Engineer: A loop glutamate stands out at this site on CutA, the divalent-cation tolerance protein from Helicobacter. Our binder is a nanobody, numbered sequentially along its chain.

The target: MLLIYTTTPTKKEAKKLIKILLQVRLCACVQRHKIKSSYVWQKKGKDTICKESEYLLILKTLPVHYKEIEKLLLTHHSYEIPQIIAFEAKAQPSYENWLTLTLQKPSA

The starting nanobody: QVQLVESGGGSVQAGGSLRLSCAASGSILSFHAVGWFRQAPGKEREGVAALNWGLDRRYYADSVKGRFTVSLDNAKNTVYLQMNSLKPEDTALYYCAAYYEIIRRKFDPSEYDYWGQGTQVTVSA

Predicted structure:
Amino acid sequence: MLLIYTTTPTKKEAKKLIKILLQVRLCACVQRHKIKSSYVWQKKGKDTICKESEYLLILKTLPVHYKEIEKLLLTHHSYEIPQIIAFEAKAQPSYENWLTLTLQKPSA
Amino acid sequence: QVQLVESGGGSVQAGGSLRLSCAASGSILSFHAVGWFRQAPGKEREGVAALNWGLDRRYYADSVKGRFTVSLDNAKNTVYLQMNSLKPEDTALYYCAAYYEIIRRKFDPSEYDYWGQGTQVTVSA
């Protein structure tokens, strides 16, 4: 299975992305978590440490869907350079079977 | 000092089309992106569309997707906003804006360094 991490600046945007991903059956499950982020950002030639609250989405999917998920996220994200990081993962067999079957169902 | 000048605004009936132009006094490709914003009376300035040639991407607000198209004519040093199927709610003062460095959020006005004076678009019912 594949895990994809992405972040949004608002709860509203997170909810919108979750709805789209589940409706088109690109993901079987999405977990949403409020986080605090610290990162380096260059503004007017100077690096600064920025801090903000964001929403982390953990997408549960299959490797075959990565390219389509990437395109959807780049289209709908409000960030210019959004975090989109994928991890291959092992799941216990009944969970992986549920995931596979869920993503084969036609969208309603 | 780079200056941005919008043109092409005017009055049109609902369902009509207009094309806005954003011309730069220096090379428009020296920017990372050019974006279009609009502001209706009593409302905050909102992002409409942007062309980011540094990332080879076009951005659109949900309210204008499928109706508006942003493009670059490098030979004319101009970015265009083609507005089709116009609605009365598209009535606003339209601004072009630009930035040199990658920004955090696509349509955050505080991250755009250069602004035009605006061109009025009025859409009658």
């Amino acid at each position: 299975m594949l895990l994809i991490y992405t972040t949004t600046p608002t709860k509203k945007e997170a909810k919108k992305l979750i709805k789209i991903l589940l409706q088109v059956r690109l993901c079987a499950c999405v977990q949403r978590h409020k986080i605090k982020s610290s990162y380096v950002w260059q503004k007017k030639g100077k690096d600064t440490i920025c801090k903000e609250s964001e929403y982390l989405l953990i997408l549960k999917t299959l490797p075959v869907h990565y390219k389509e998920i990437e395109k959807l996220l780049l289209t709908h994200h409000s960030y210019e350079i959004p975090q989109i990081i994928a991890f291959e993962a092992k799941a216990q067999p009944s969970y992986e079977n549920w995931l596979t079957l869920t993503l084969q169902k036609p969208s309603a | 000092q780079v200056q941005l000048v919008e043109s092409g605004g005017g009055s049109v009936q609902a369902g009509g089309s207009l094309r806005l132009s954003c011309a730069a006094s220096g090379s428009i490709l020296s920017f990372h992106a050019v974006g279009w914003f609009r502001q209706a009376p009593g409302k905050e300035r909102e992002g409409v569309a942007a062309l980011n040639w540094g990332l080879d991407r076009r951005y659109y607000a949900d309210s204008v997707k499928g109706r508006f198209t942003v493009s670059l004519d490098n030979a004319k040093n101009t970015v265009y906003l083609q507005m089709n199927s116009l609605k009365p709610e598209d009535t606003a003062l339209y601004y072009c804006a630009a930035y040199y460095e990658i920004i955090r959020r696509k349509f955050d006005p505080s991250e755009y360094d250069y602004w035009g004076q605006g061109t009025q678009v009025t859409v009658s019912a």

Analyst: That is target E80, which meets both CDR2 and CDR3 of the binder. All structures and outcomes here are computed from predicted interfaces, not measured.

Engineer: Start with R104->S/K106->R in CDR3.

Analyst: Binder R104 forms salt bridges with target E52 and E54 and lies against Y39 and Y79; K106 hydrogen-bonds to the backbone of target L74, H77 and S78. The variant is predicted to be severely damaging, with no reliable pose. Serine cannot reach across to those carboxylates, but either mutation could be responsible.

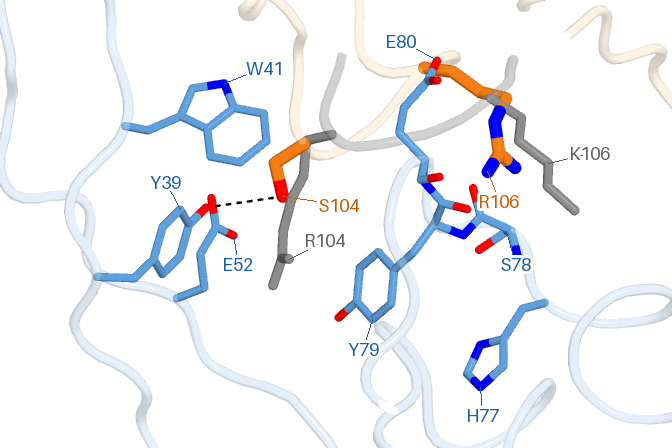
R104->S/K106->R near target Y39, E52 and H77 to E80, with old side chains gray, new ones orange and the target blue. Each close-up shows one of several predicted models, with close polar atoms joined by dashes; a bond that most other predictions lack is treated as absent in the text.

Engineer: What about E101->D/D113->Y?

Analyst: Binder E101 hydrogen-bonds to the backbone of target K44, which D113 only grazes. This pair is computed to be unfavorable, and its placement is uncertain. Aspartate may be too short for that bond.

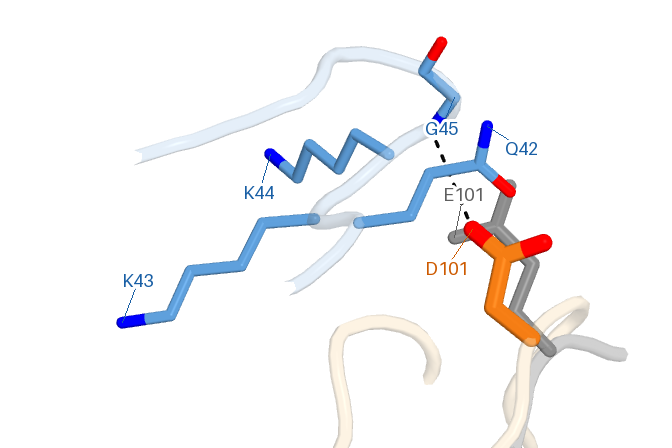
E101->D beside target Q42 to G45.

Engineer: And R104->S/R105->G?

Analyst: Alongside R104's network, binder R105 rests on target P9 and Y79. Replacing both is predicted to be very damaging. No dependable pose emerges, plausibly because two long contacting side chains disappear together.

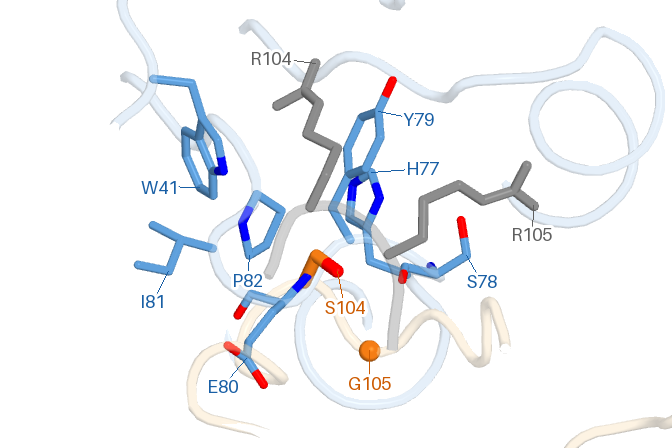
R104->S/R105->G overlaid on the earlier pose, near target W41 and H77 to P82.

Engineer: How does E101->K/E111->Y fare?

Analyst: Binder E101 has its bond to target K44, and E111 brushes K43. The result is computed to be unfavorable, without a trustworthy pose. Removing two acids and adding a lysine may suit this lysine-rich patch poorly.

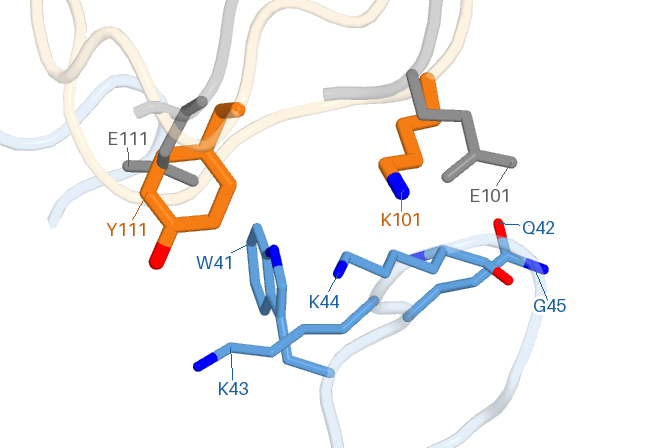
E101->K/E111->Y near target W41 to G45.

Engineer: Next is R57->I/K106->S.

Analyst: Binder R57, in CDR2, touches target L74 and bonds to the E80 backbone, while K106 runs along H77 to E80. Heavy damage is predicted, and the binder's position is unresolved. Both replacements lack a long, charged hydrogen-bond donor, which may explain it.

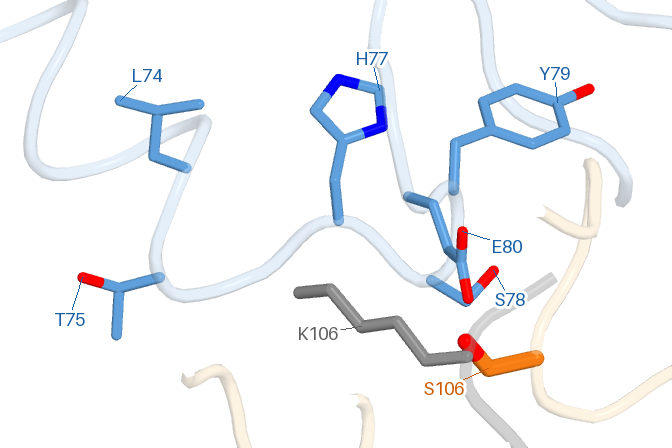
K106->S beside target L74, T75 and H77 to E80.

Engineer: What of E111->F/D113->E?

Analyst: These binder acids only skim target K43 and K44. The variant is computed to be unfavorable, with no convincing pose. Such faint contacts don't explain the result.

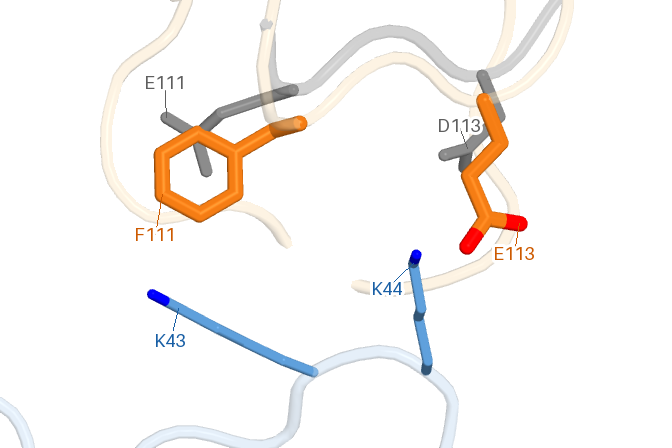
E111->F/D113->E near target K43 and K44.

Engineer: And I103->Q alone?

Analyst: Binder I103 leans on target E80 and hydrogen-bonds to it through its own backbone. Glutamine is predicted to be highly damaging, leaving no credible pose. It could still offer that backbone bond, so the longer polar side chain presumably fits badly.

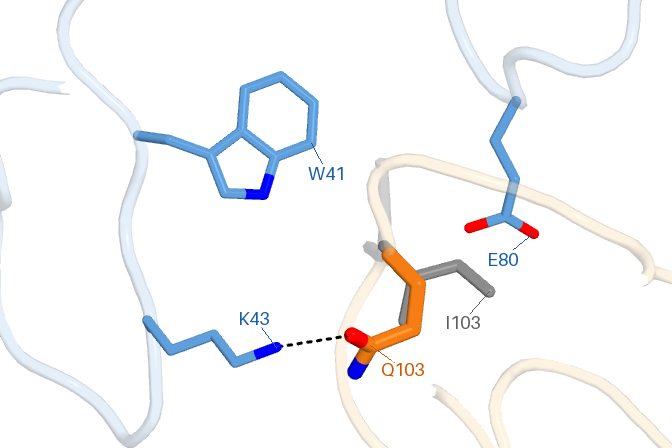
I103->Q near target W41, K43 and E80.

Engineer: Consider G54->K/I102->F.

Analyst: Binder G54 has no lasting target contact; I102 sits against target W41, E80 and I81. Together they are computed to be favorable, and this becomes the working design. K54 makes no steady contact, F102 keeps only I81, and binder Y59 gains a hydrogen bond to E80. A small repositioning may help, but neither mutation can be credited alone.

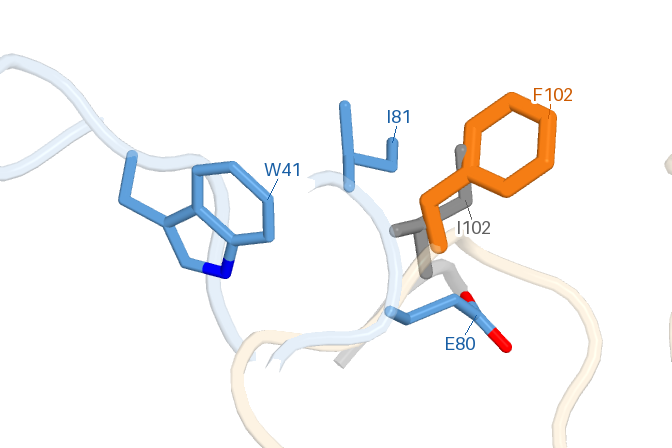
I102->F beside target W41, E80 and I81.

Engineer: On that background, I103->G/E111->D?

Analyst: Binder I103 still holds target E80, and E111 has no persistent partner. The pair is predicted to be strongly damaging, with no settled pose. Glycine removes packing and may loosen the loop in this setting.

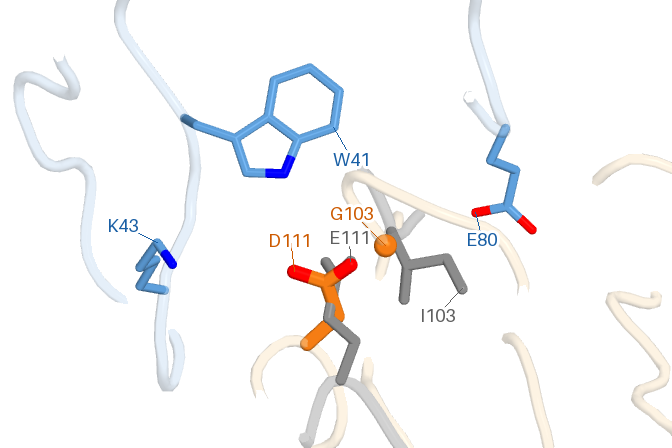
I103->G/E111->D near target W41, K43 and E80.

Engineer: Then K106->S/E111->I?

Analyst: Binder K106 bonds to the backbone of target L74, H77 and S78, while E111 lacks a steady contact. This is computed to be very unfavorable, and no pose is reliable. Backbone carbonyls suit lysine's ammonium group, and serine probably cannot reach them.

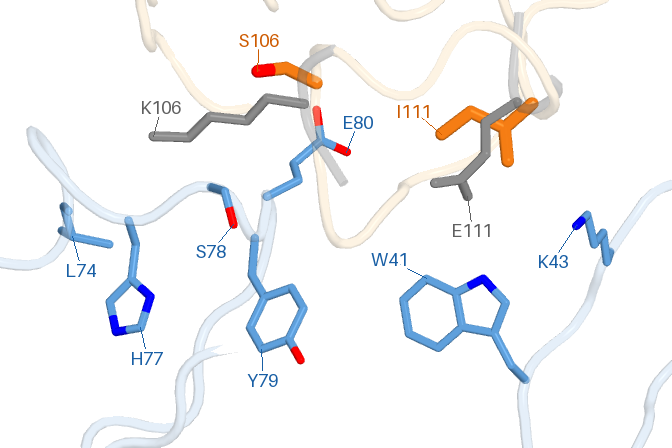
K106->S/E111->I overlaid on the earlier pose, near target K43, L74 and H77 to E80.

Engineer: What happens with F102->M/R104->I?

Analyst: Binder F102 contacts target I81, and R104 bridges E52 and E54. The combination is predicted to be damaging. M102 touches W41 and I81; I104 lies against Y39, W41 and Y79 and keeps the backbone bond to E80. The salt bridges and the Y39 hydrogen bond vanish, and hydrophobic contact apparently fails to compensate.

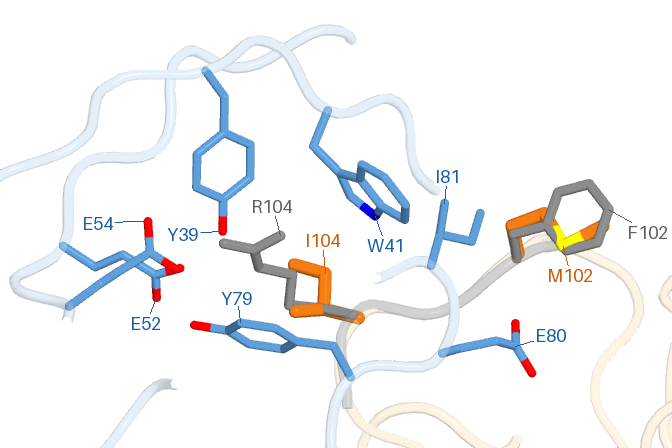
F102->M/R104->I among target Y39, W41, E52, E54, Y79 and I81.

Engineer: And F102->L/K106->R?

Analyst: Binder F102 rests on target I81, and K106 ties the L74 backbone to the S78 loop. This variant is computed to be unfavorable. L102 adds W41, but R106 trades the L74 bond for one to Y79 and packs only against S78. Binder Y59 loses its bond to E80, and Y99 its packing there. The bulkier guanidinium may shift the interface, though leucine could contribute.

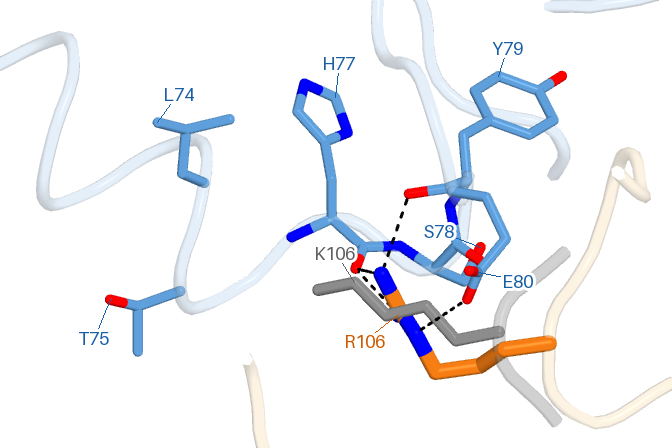
K106->R beside target L74, T75 and H77 to E80.

Engineer: How about Y59->F?

Analyst: Binder Y59, in CDR2, touches and hydrogen-bonds to target E80. Phenylalanine is predicted to be damaging and hardly contacts E80. Only the hydroxyl is removed, so its hydrogen bond very likely matters.

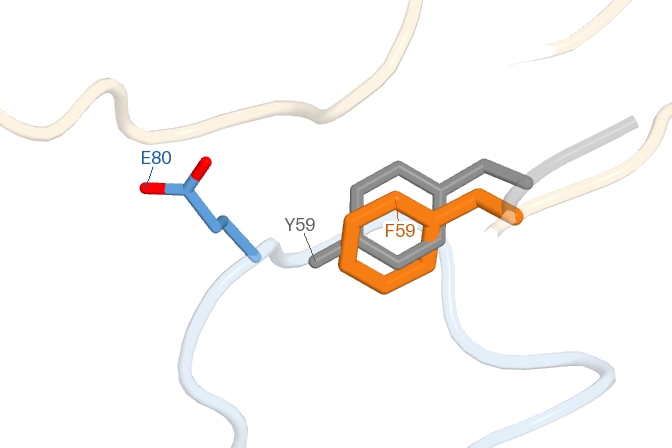
Y59->F beside target E80.

Engineer: Take N52->R/Y99->K.

Analyst: Binder N52 and Y99 both hydrogen-bond to target E80. Changing them is computed to be sharply unfavorable, with no dependable pose. Positive charge near a carboxylate is evidently not enough; arginine may crowd the space asparagine fills.

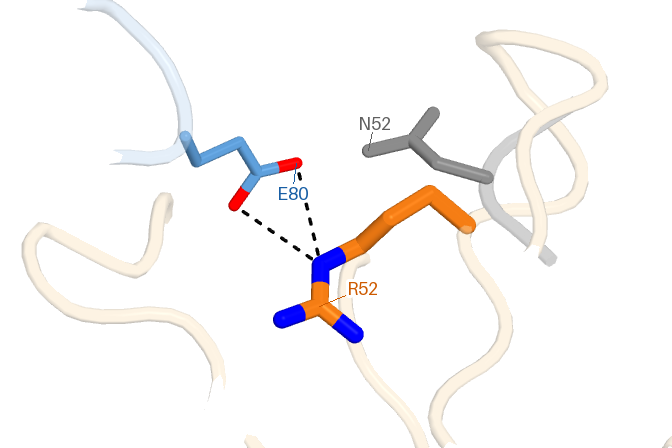
N52->R beside target E80.

Engineer: What about Y99->R/I103->G?

Analyst: Both binder residues press on target E80 and hydrogen-bond to it. The pair is predicted to be advantageous and becomes the working design. R99 forms a salt bridge with E80, G103 keeps the backbone bond, and binder K106 gains one to the target T75 backbone. Glycine fared badly alongside Y99 and D111, so its effect seems to depend on context; perhaps it makes room for arginine.

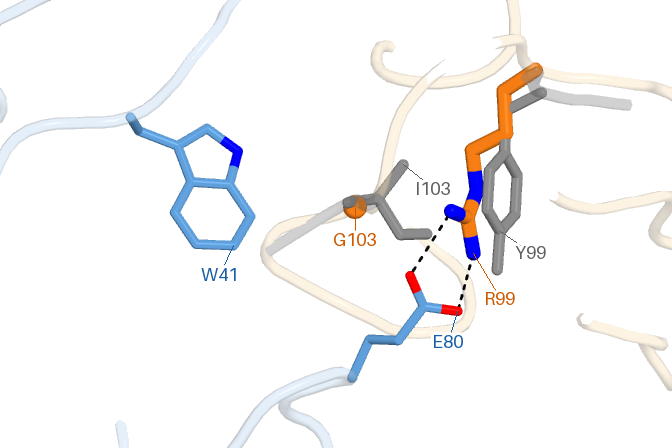
Y99->R/I103->G near target W41 and E80.

Engineer: From there, G103->R/E111->D?

Analyst: Binder G103 has its backbone bond to target E80, and E111 now grazes W41. The variant is predicted to be badly damaging, with an uncertain pose. Arginine, like glutamine earlier, may be too long at 103.

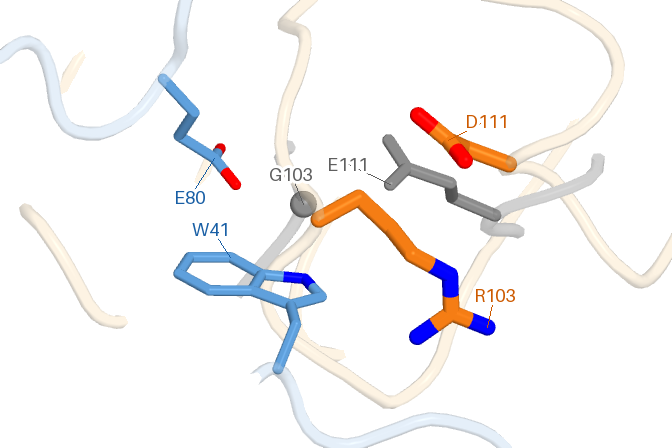
G103->R/E111->D near target W41 and E80.

Engineer: And E111->D by itself?

Analyst: Binder E111 has just that faint contact with target W41. Aspartate is predicted to be tolerated, with essentially no change, and is not carried forward. D111 has no steady contact. This points to R103 as the cause of the previous loss.

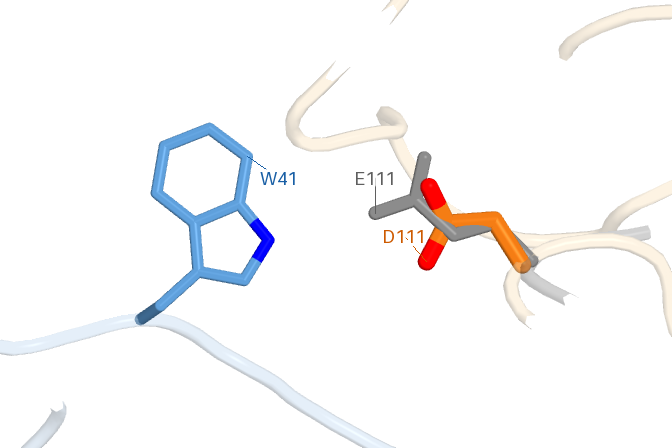
E111->D near target W41.

Engineer: What does R99->G/F102->S do?

Analyst: Binder R99 pairs with target E80, and F102 contacts I81. Losing both is computed to be extremely unfavorable, and no pose is trustworthy. The small replacements probably surrender both the charge pairing and the hydrophobic contact.

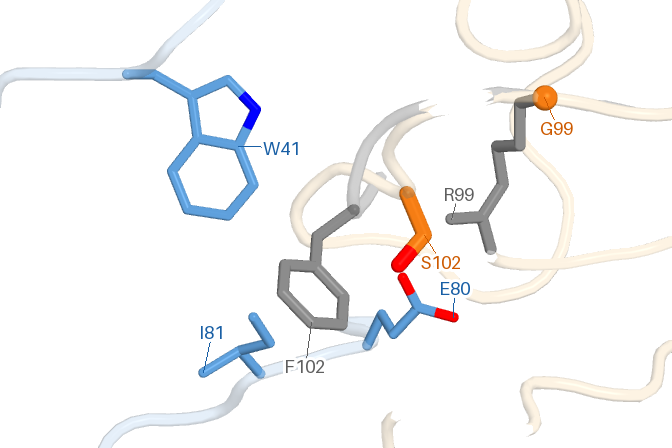
R99->G/F102->S overlaid on the earlier pose, near target W41, E80 and I81.

Engineer: And R105->Y?

Analyst: Binder R105 lies against target P9 and Y79, with no salt bridge. Tyrosine is computed to be favorable and joins the working design. It keeps both contacts and adds S78. A flat ring likely suits this proline and tyrosine surface better than a flexible, charged chain.

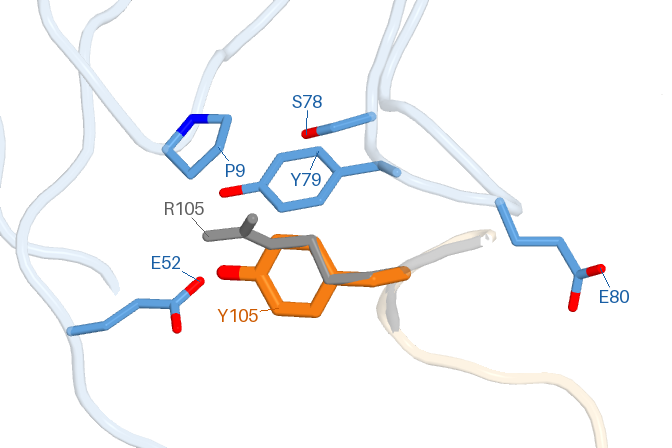
R105->Y beside target P9, S78 and Y79.

Engineer: Which design is best overall?

Analyst: The one carrying G54->K/Y99->R/I102->F/I103->G/R105->Y. It is computed to be far more favorable than the start, though confidence in its interface is only moderate.

Its sequence: QVQLVESGGGSVQAGGSLRLSCAASGSILSFHAVGWFRQAPGKEREGVAALNWKLDRRYYADSVKGRFTVSLDNAKNTVYLQMNSLKPEDTALYYCAARYEFGRYKFDPSEYDYWGQGTQVTVSA

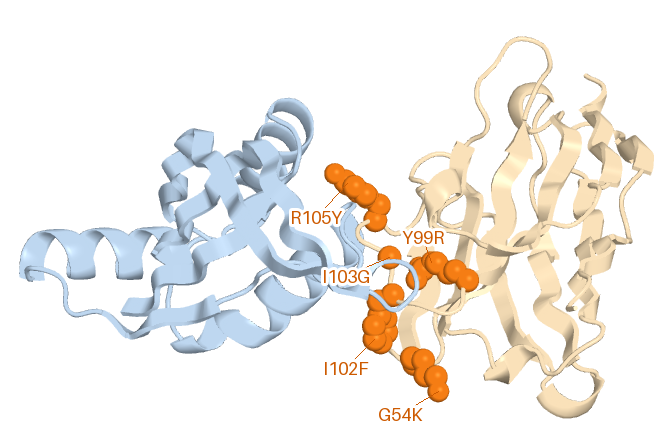
The final complex, target pale blue and binder pale orange, with side chains that differ from the start as orange spheres.

Engineer: So what does this target want from a binder?

Analyst: The predictions favor surrounding target E80 with hydrogen-bond donors: binder N52, the Y59 hydroxyl, the backbone at 103 and 104, and R99, introduced together with G103. They favor arginine at binder 104 for target E52 and E54, and lysine at 106 for the backbone from L74 to S78. Aromatic rings at binder 102 and 105 suit target I81 and the P9 and Y79 surface, while acids at 101 and 113 meet target K44.

They disfavor long polar side chains at 103, removing the hydroxyl at 59, and variants that replace R104 or K106, although those two were only changed alongside other mutations. Added positive charge appears useful only where the side chain also fits.